Designing a nanobody against Streptomyces Sle1_026

Target, the Sle1_026 protein: MANAPTRPPTYRSGRRPPKGHRRVPRPMRDRLLTAAQRLDEAGFPDSAADVRAVAAPGGWTMLRAKDTAEKSSGTNLPLTIDRDLRDALKEKADEFGVTLGSVVADGFRKVVAGEWLPPKLARSSTANKVVLNVRVDDDLRKQVDAIKDRLTREAGYRVTQSSIAIAWMAEDLGVDVATVDTEPAE

Starting nanobody: QVQLVESGGGLVQTGDSLRLSCAASGRTFSNYSMGWFRQAPGKERELVAAIRRFSGRTYYADFAKGRFTISRDNAKNMLYLRMSSLKPEDTAVYYCAAQEGGRSLRSPENVDYWGQGTQVTVSS

In silico complex, binder last:
């Protein structure tokens, strides 16, 4: 069942707004603000904030600027991954309205905070591997590298940025993968 | 094994709000992805909302978006569903569900543990 929460609406006219900031007409702005209030009452505060942002002067332009800034962040982390797993992860990310890079960053933060230890994934019996590229903030990647030896001892297998990224994407997005039991060193 | 006990159901009117609770006991609560399912008479059990274990990522069925909020409190071993703007169509038995594996909780067959259910009836 593919009933993931959707991202807040984007402007969908197919036409770019006129030069300069376009203000939402007052009757439409009032309806949008009412919708945002209902979203707050229903327990969707992030969606409510997005709707309010669209109703504000320059809101459409601000949404586009945010998308551009996000794409220019981080450096490339290539992941060698089974093709079927890659496709499943992409499908789930689309359903949740997230990028795989943002999912990996969350996982890196979890391991740095000591809140999650990546399980060892069972090796695929097929040679059908592909490269999945994700972009992750450099400082966060350095933090993971600084603790890799400790993570390896705790996990009982060699832990890398790639193994963390793949295991966390499967975990967070709910893609079932086989794991191998390990014991911590010591 | 985990045991799940729902509470907070009842009879309410169209437009009302209601908060369901699910108390979990047994193994570590934080290792479970949790969800709410519902079943109306003559219909199949369907997902209402889910919350992913380690990330806390939430998922809502289309009918629940904008009206329902799932949340969890790992310190108290509690799962909640706040329902607002209730409609007669929301009348159903609501079930707490838990899953320990890495599978998606969106389908009933992936659920490892069910609660007994709590009735919600929304009158016109």

The site is largely helical. It offers acidic Glu95, Glu171 and Asp172, basic Lys92 and Lys110, and hydrophobic Phe96, Trp116, Trp168 and Leu173. Numbering runs sequentially along each chain, without an antibody scheme, and every substitution is in the binder. All structures and outcomes here are computed rather than measured, and real binding may differ.

What happens with R53V in CDR2 and R103N in CDR3?

Result: The pair is predicted to destabilize the starting complex greatly. Arg53 forms a salt bridge with target Glu171, and Arg103 rests against target Asp176. The variant cannot be placed reliably, perhaps because it loses positive charge facing these acids.

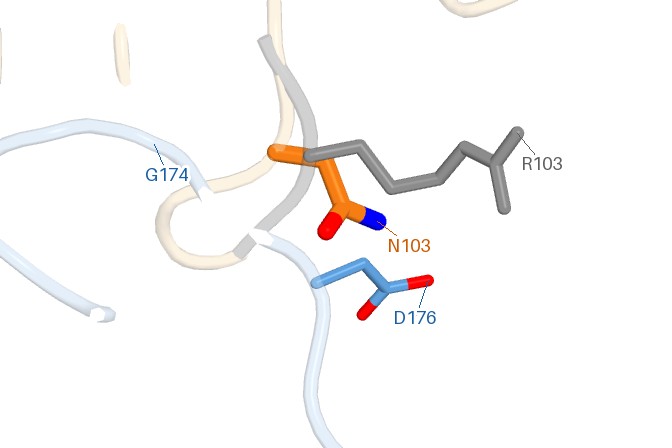
R103N is overlaid on the earlier pose near target Gly174 and Asp176, with the old side chain gray, the new one orange and target residues blue. Here and below, any dashes link polar atoms that lie close in one sampled model; the text follows the consensus of the predictions, so the two can differ.

How do R52Y and T58K, both in CDR2, fare?

Result: They are predicted to diminish binding sharply. Arg52 engages target Glu171 by a salt bridge and a hydrogen bond to its backbone, while Thr58 only grazes target Phe96. Tyrosine cannot replace that charge, which may be why no dependable pose emerges.

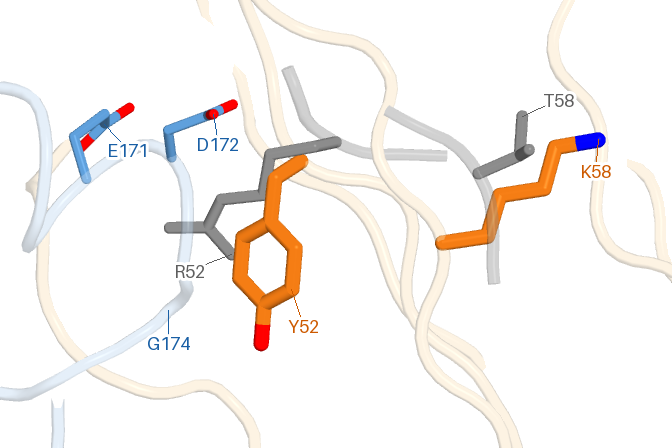
R52Y and T58K appear with target Glu171, Asp172 and Gly174.

What about R52K and F54Y in the same loop?

Result: This variant is predicted to destabilize the complex severely. Its position is uncertain, so new contacts cannot be read. Lysine keeps the charge of Arg52 but lacks its broad hydrogen-bonding group. Tyrosine adds a hydroxyl to Phe54, which lies against target Trp116, Trp168 and Glu171. This pair alone cannot separate their effects.

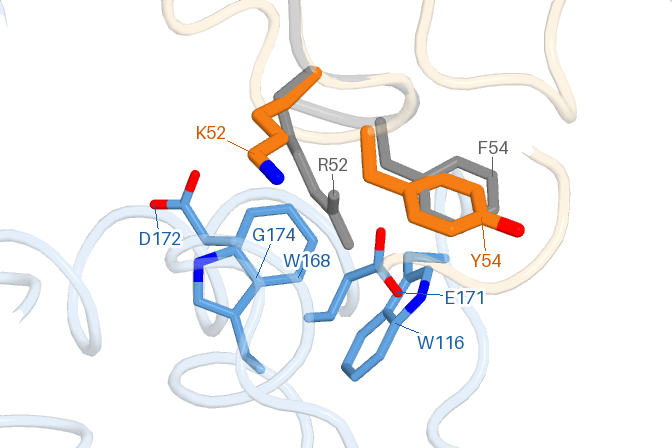
R52K and F54Y are overlaid on the earlier pose by target Trp116, Trp168 and Glu171.

What follows from F54H with S104A in CDR3?

Result: Predicted binding is greatly diminished, and the pose is unresolved. Ser104 hardly reaches target Gly174, so the likelier cause is that histidine, smaller and more polar than phenylalanine, suits the target's tryptophans poorly.

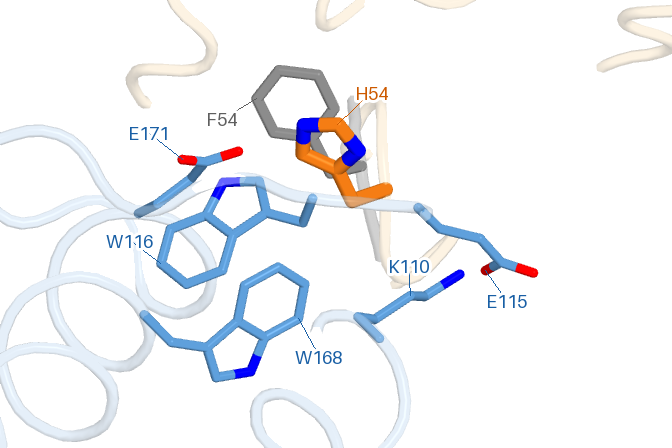
F54H is shown with target Trp116, Trp168 and Glu171.

What do G102N and S104M do in CDR3?

Result: They are predicted to stabilize the complex greatly, and both carry forward in the best design so far. Gly102 and Ser104 merely brush the target loop around Gly174. Now Asn102 hydrogen-bonds to the backbone of target Ala170 and Val175 and leans on Glu171, while Met104 settles against target Phe96 and Leu173. The binder shifts, and its Arg52 trades the salt bridge to target Glu171 for a hydrogen bond to the Asp172 backbone. Both the polar anchoring and the hydrophobic contact plausibly contribute.

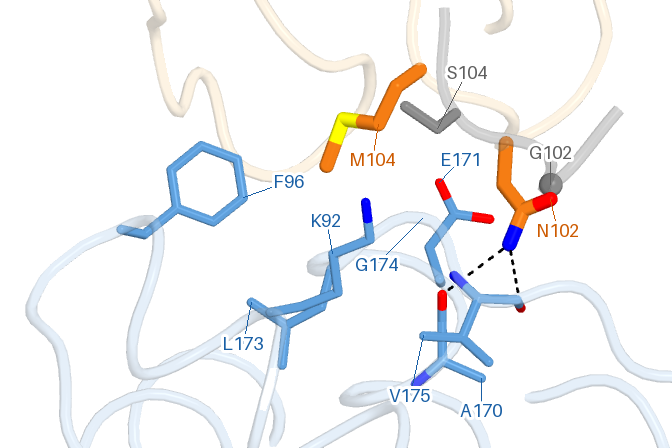
G102N and S104M appear with target Phe96, Ala170, Glu171, Leu173 and Val175.

How does this design respond to R57K and Y59F in CDR2?

Result: The substitutions are predicted to diminish binding steeply. Arg57 and Tyr59 both contact target Phe96, and here Arg57 also forms salt bridges with target Asp106 and Asp172. The variant has no trustworthy pose; lysine may be unable to span these partners, or the tyrosine hydroxyl may matter.

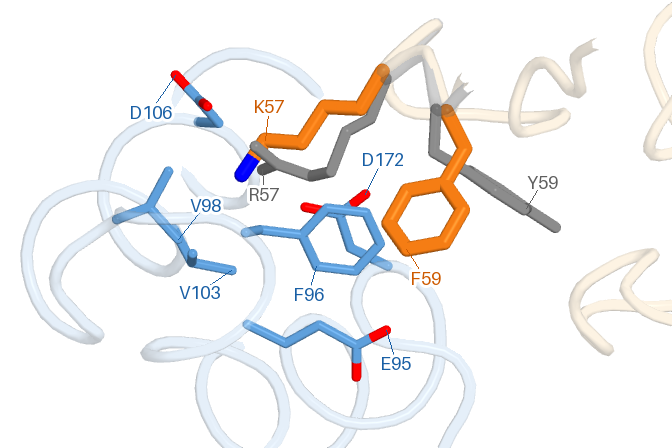
R57K and Y59F are overlaid on the earlier pose near target Phe96, Asp106 and Asp172.

What comes of M104F and L105M in CDR3?

Result: A large destabilization is predicted. Phe104 still meets target Phe96 but loses Leu173, and position 105 has no lasting contact before or after. As the binder shifts, Arg53 stops nestling against target Glu171, and Arg57 against target Phe96. A rigid ring may fit here less well than flexible methionine.

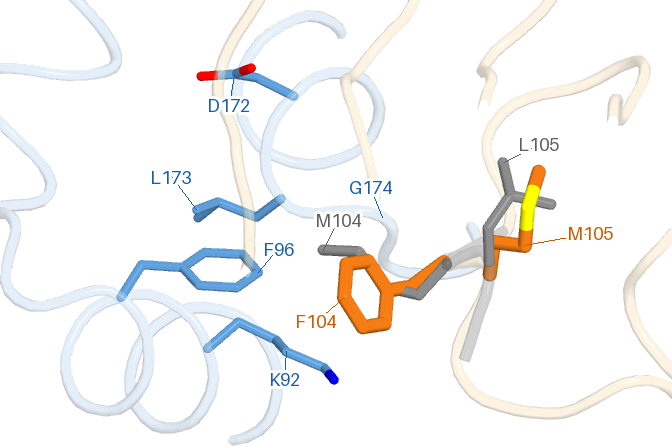
M104F and L105M are shown with target Phe96 and Leu173.

And N102T with M104D?

Result: These are predicted to diminish binding. The binder adopts another pose, with Thr102 touching target Trp168 and making a backbone hydrogen bond to target Lys110, which Asp104 just skims. The earlier contacts of both positions vanish, possibly because threonine lacks asparagine's amide and aspartate suits a hydrophobic patch poorly.

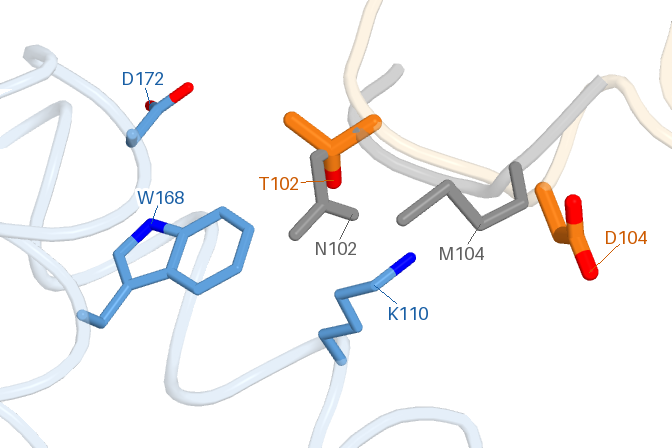
N102T and M104D appear near target Lys110 and Trp168, with the old binder overlaid on the new pose.

What happens when F54Y is paired with E100R in CDR3?

Result: This pair is predicted to boost binding, and both substitutions join the best design so far. Like Phe54, Tyr54 makes a backbone hydrogen bond to target Lys110 and lies against Trp116, Trp168 and Glu171. Position 100 has no persistent contact either way, so contacts do not explain the gain, though added positive charge may suit the acidic site. Tolerance of tyrosine here suggests that R52K drove the earlier loss.

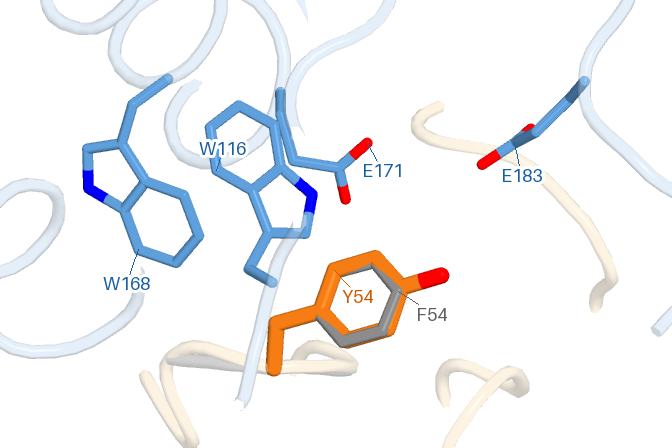
F54Y appears near target Trp116, Trp168 and Glu171, with the old binder overlaid on the new pose.

How do N31L in CDR1 and R106I in CDR3 fare?

Result: They are predicted to destabilize the complex markedly. Position 31 has no stable contact in either form. Ile106 gives up a salt bridge to target Glu95, which may outweigh relief from the like charge of target Lys92. In the shifted pose, binder Arg52 loses its bond to target Asp172, and Met104 leaves target Leu173.

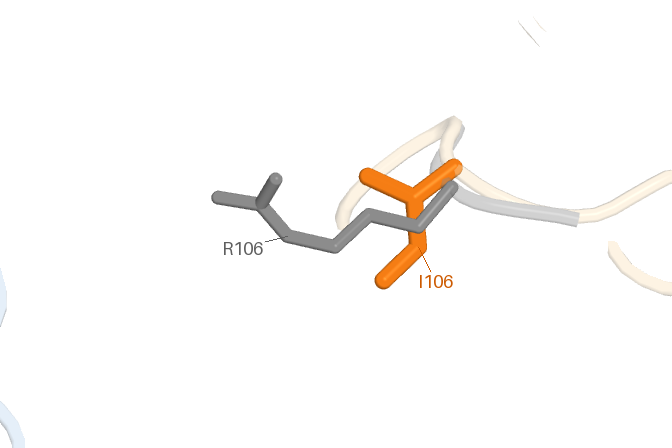
R106I is shown with the old binder overlaid on the new pose and no target residue near enough to draw.

What is the effect of R53E with R100W?

Result: The variant is predicted to diminish binding drastically, with no credible placement. Arg100 has no regular partner, but Arg53 pairs with target Glu171, so a glutamate there probably turns attraction into repulsion.

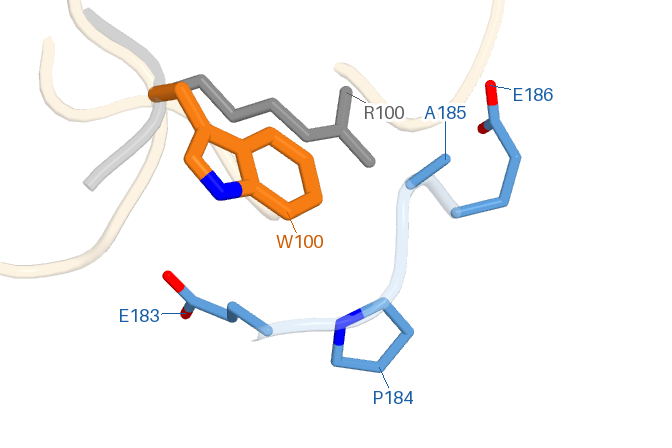
R100W is overlaid on the earlier pose beside target Glu183 through Glu186.

What do Y54F and Y59F do together?

Result: Removing these hydroxyls is predicted to destabilize the complex. The pose shifts, yet position 54 keeps its partners and position 59 stays against target Phe96. The contacts leave the loss unexplained.

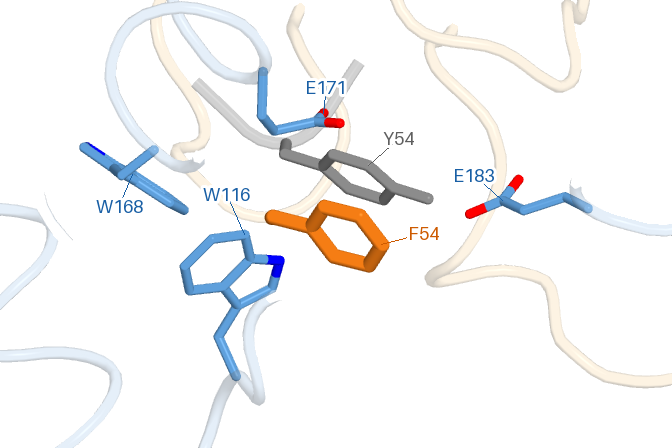
Y54F is shown with target Trp116, Trp168 and Glu171.

What about R57K with R100Y?

Result: A steep fall in binding is predicted, and the pose becomes unclear. Arg57 lies on target Phe96 and pairs with Asp172, whereas Arg100 lacks a consistent contact. Both variants containing R57K fare badly, suggesting that charge alone is insufficient there.

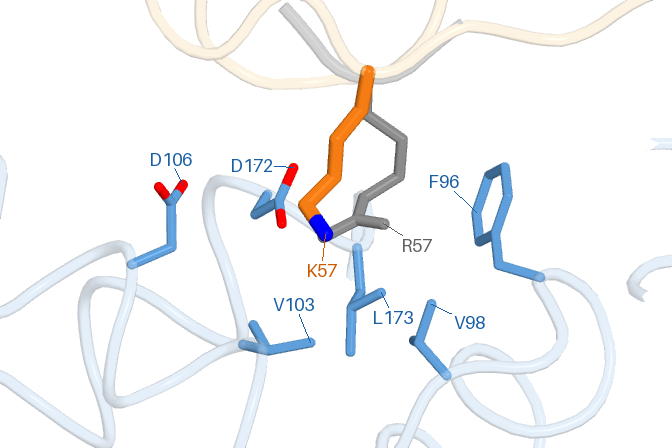
R57K is overlaid on the earlier pose near target Phe96, Asp106 and Asp172.

What follows from T28R in CDR1 with Y54L?

Result: The pair is predicted to destabilize the complex strongly, leaving no reliable pose. Thr28 has no sustained target contact, so the loss more likely reflects leucine lacking the flat ring that Tyr54 presents to the target's tryptophans.

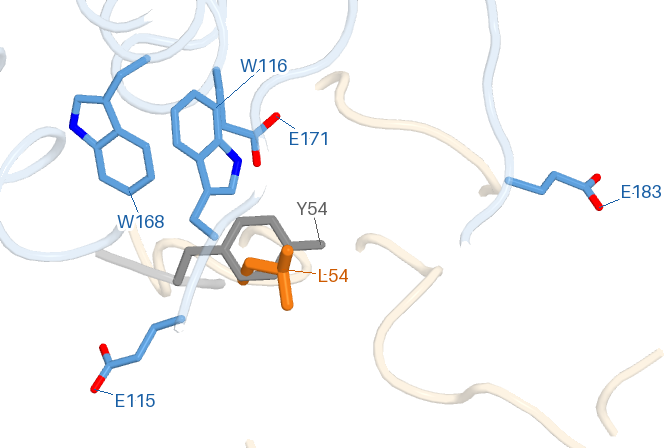
Y54L appears with target Trp116, Trp168 and Glu171.

How does the design respond to R52G and R53S?

Result: They are predicted to diminish binding severely. Arg52 hydrogen-bonds to the backbone of target Glu171 and Asp172, and Arg53 pairs with the Glu171 side chain. Small neutral residues presumably lack the reach and charge to do this, and the variant finds no convincing position.

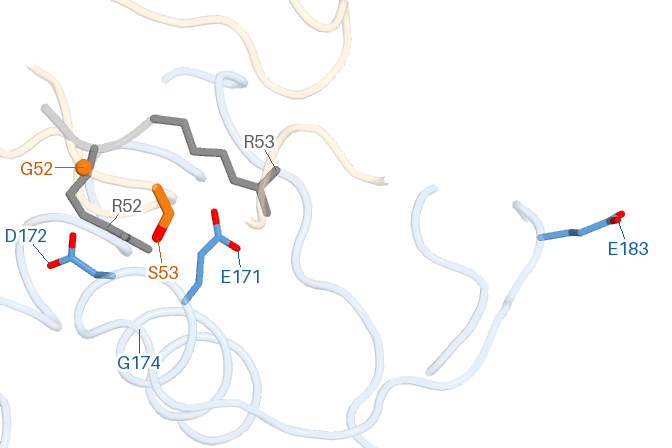
R52G and R53S are shown with target Glu171 and Asp172.

What comes of R27K in CDR1 and S55P in CDR2?

Result: The complex is predicted to be greatly destabilized, its arrangement uncertain. Arg27 has no lasting partner, while Ser55 touches target Trp168 and hydrogen-bonds to Asp172. Proline removes that hydroxyl and may distort the loop.

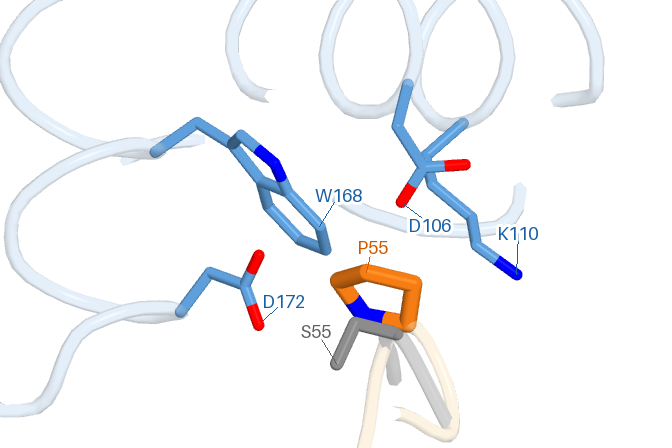
S55P is overlaid on the earlier pose near target Trp168 and Asp172.

The best design overall carries F54Y, E100R, G102N and S104M. It has a confidently modelled interface and is predicted to bind far better than the start.

Final nanobody: QVQLVESGGGLVQTGDSLRLSCAASGRTFSNYSMGWFRQAPGKERELVAAIRRYSGRTYYADFAKGRFTISRDNAKNMLYLRMSSLKPEDTAVYYCAAQRGNRMLRSPENVDYWGQGTQVTVSS

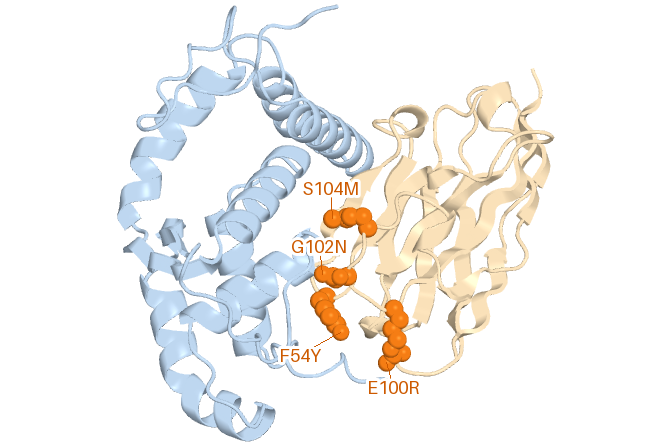
The whole final complex shows the target in pale blue, the binder in pale orange and side chains changed from the start as orange spheres.

What does this target want from a binder?

The predictions favor a CDR2 with arginines at 52, 53 and 57 facing target Glu171 and Asp172, and a small hydrogen-bonding serine at 55. They favor tyrosine or phenylalanine at 54 against target Trp116 and Trp168, with tyrosine possibly ahead, and tyrosine at 59 by target Phe96. In CDR3, they favor asparagine at 102 to bond with the target backbone, flexible hydrophobic methionine at 104 across target Phe96 and Leu173, and arginine at 106 for target Glu95. Arginine at 100 is retained, though its role is unclear.

The predictions disfavor removing or reversing the interface's positive charges, and even lysine at 52 or 57. They also disfavor histidine or leucine at 54, proline at 55, threonine at 102, and phenylalanine or aspartate at 104. Because every substitution comes in a pair, each single-position preference remains an inference.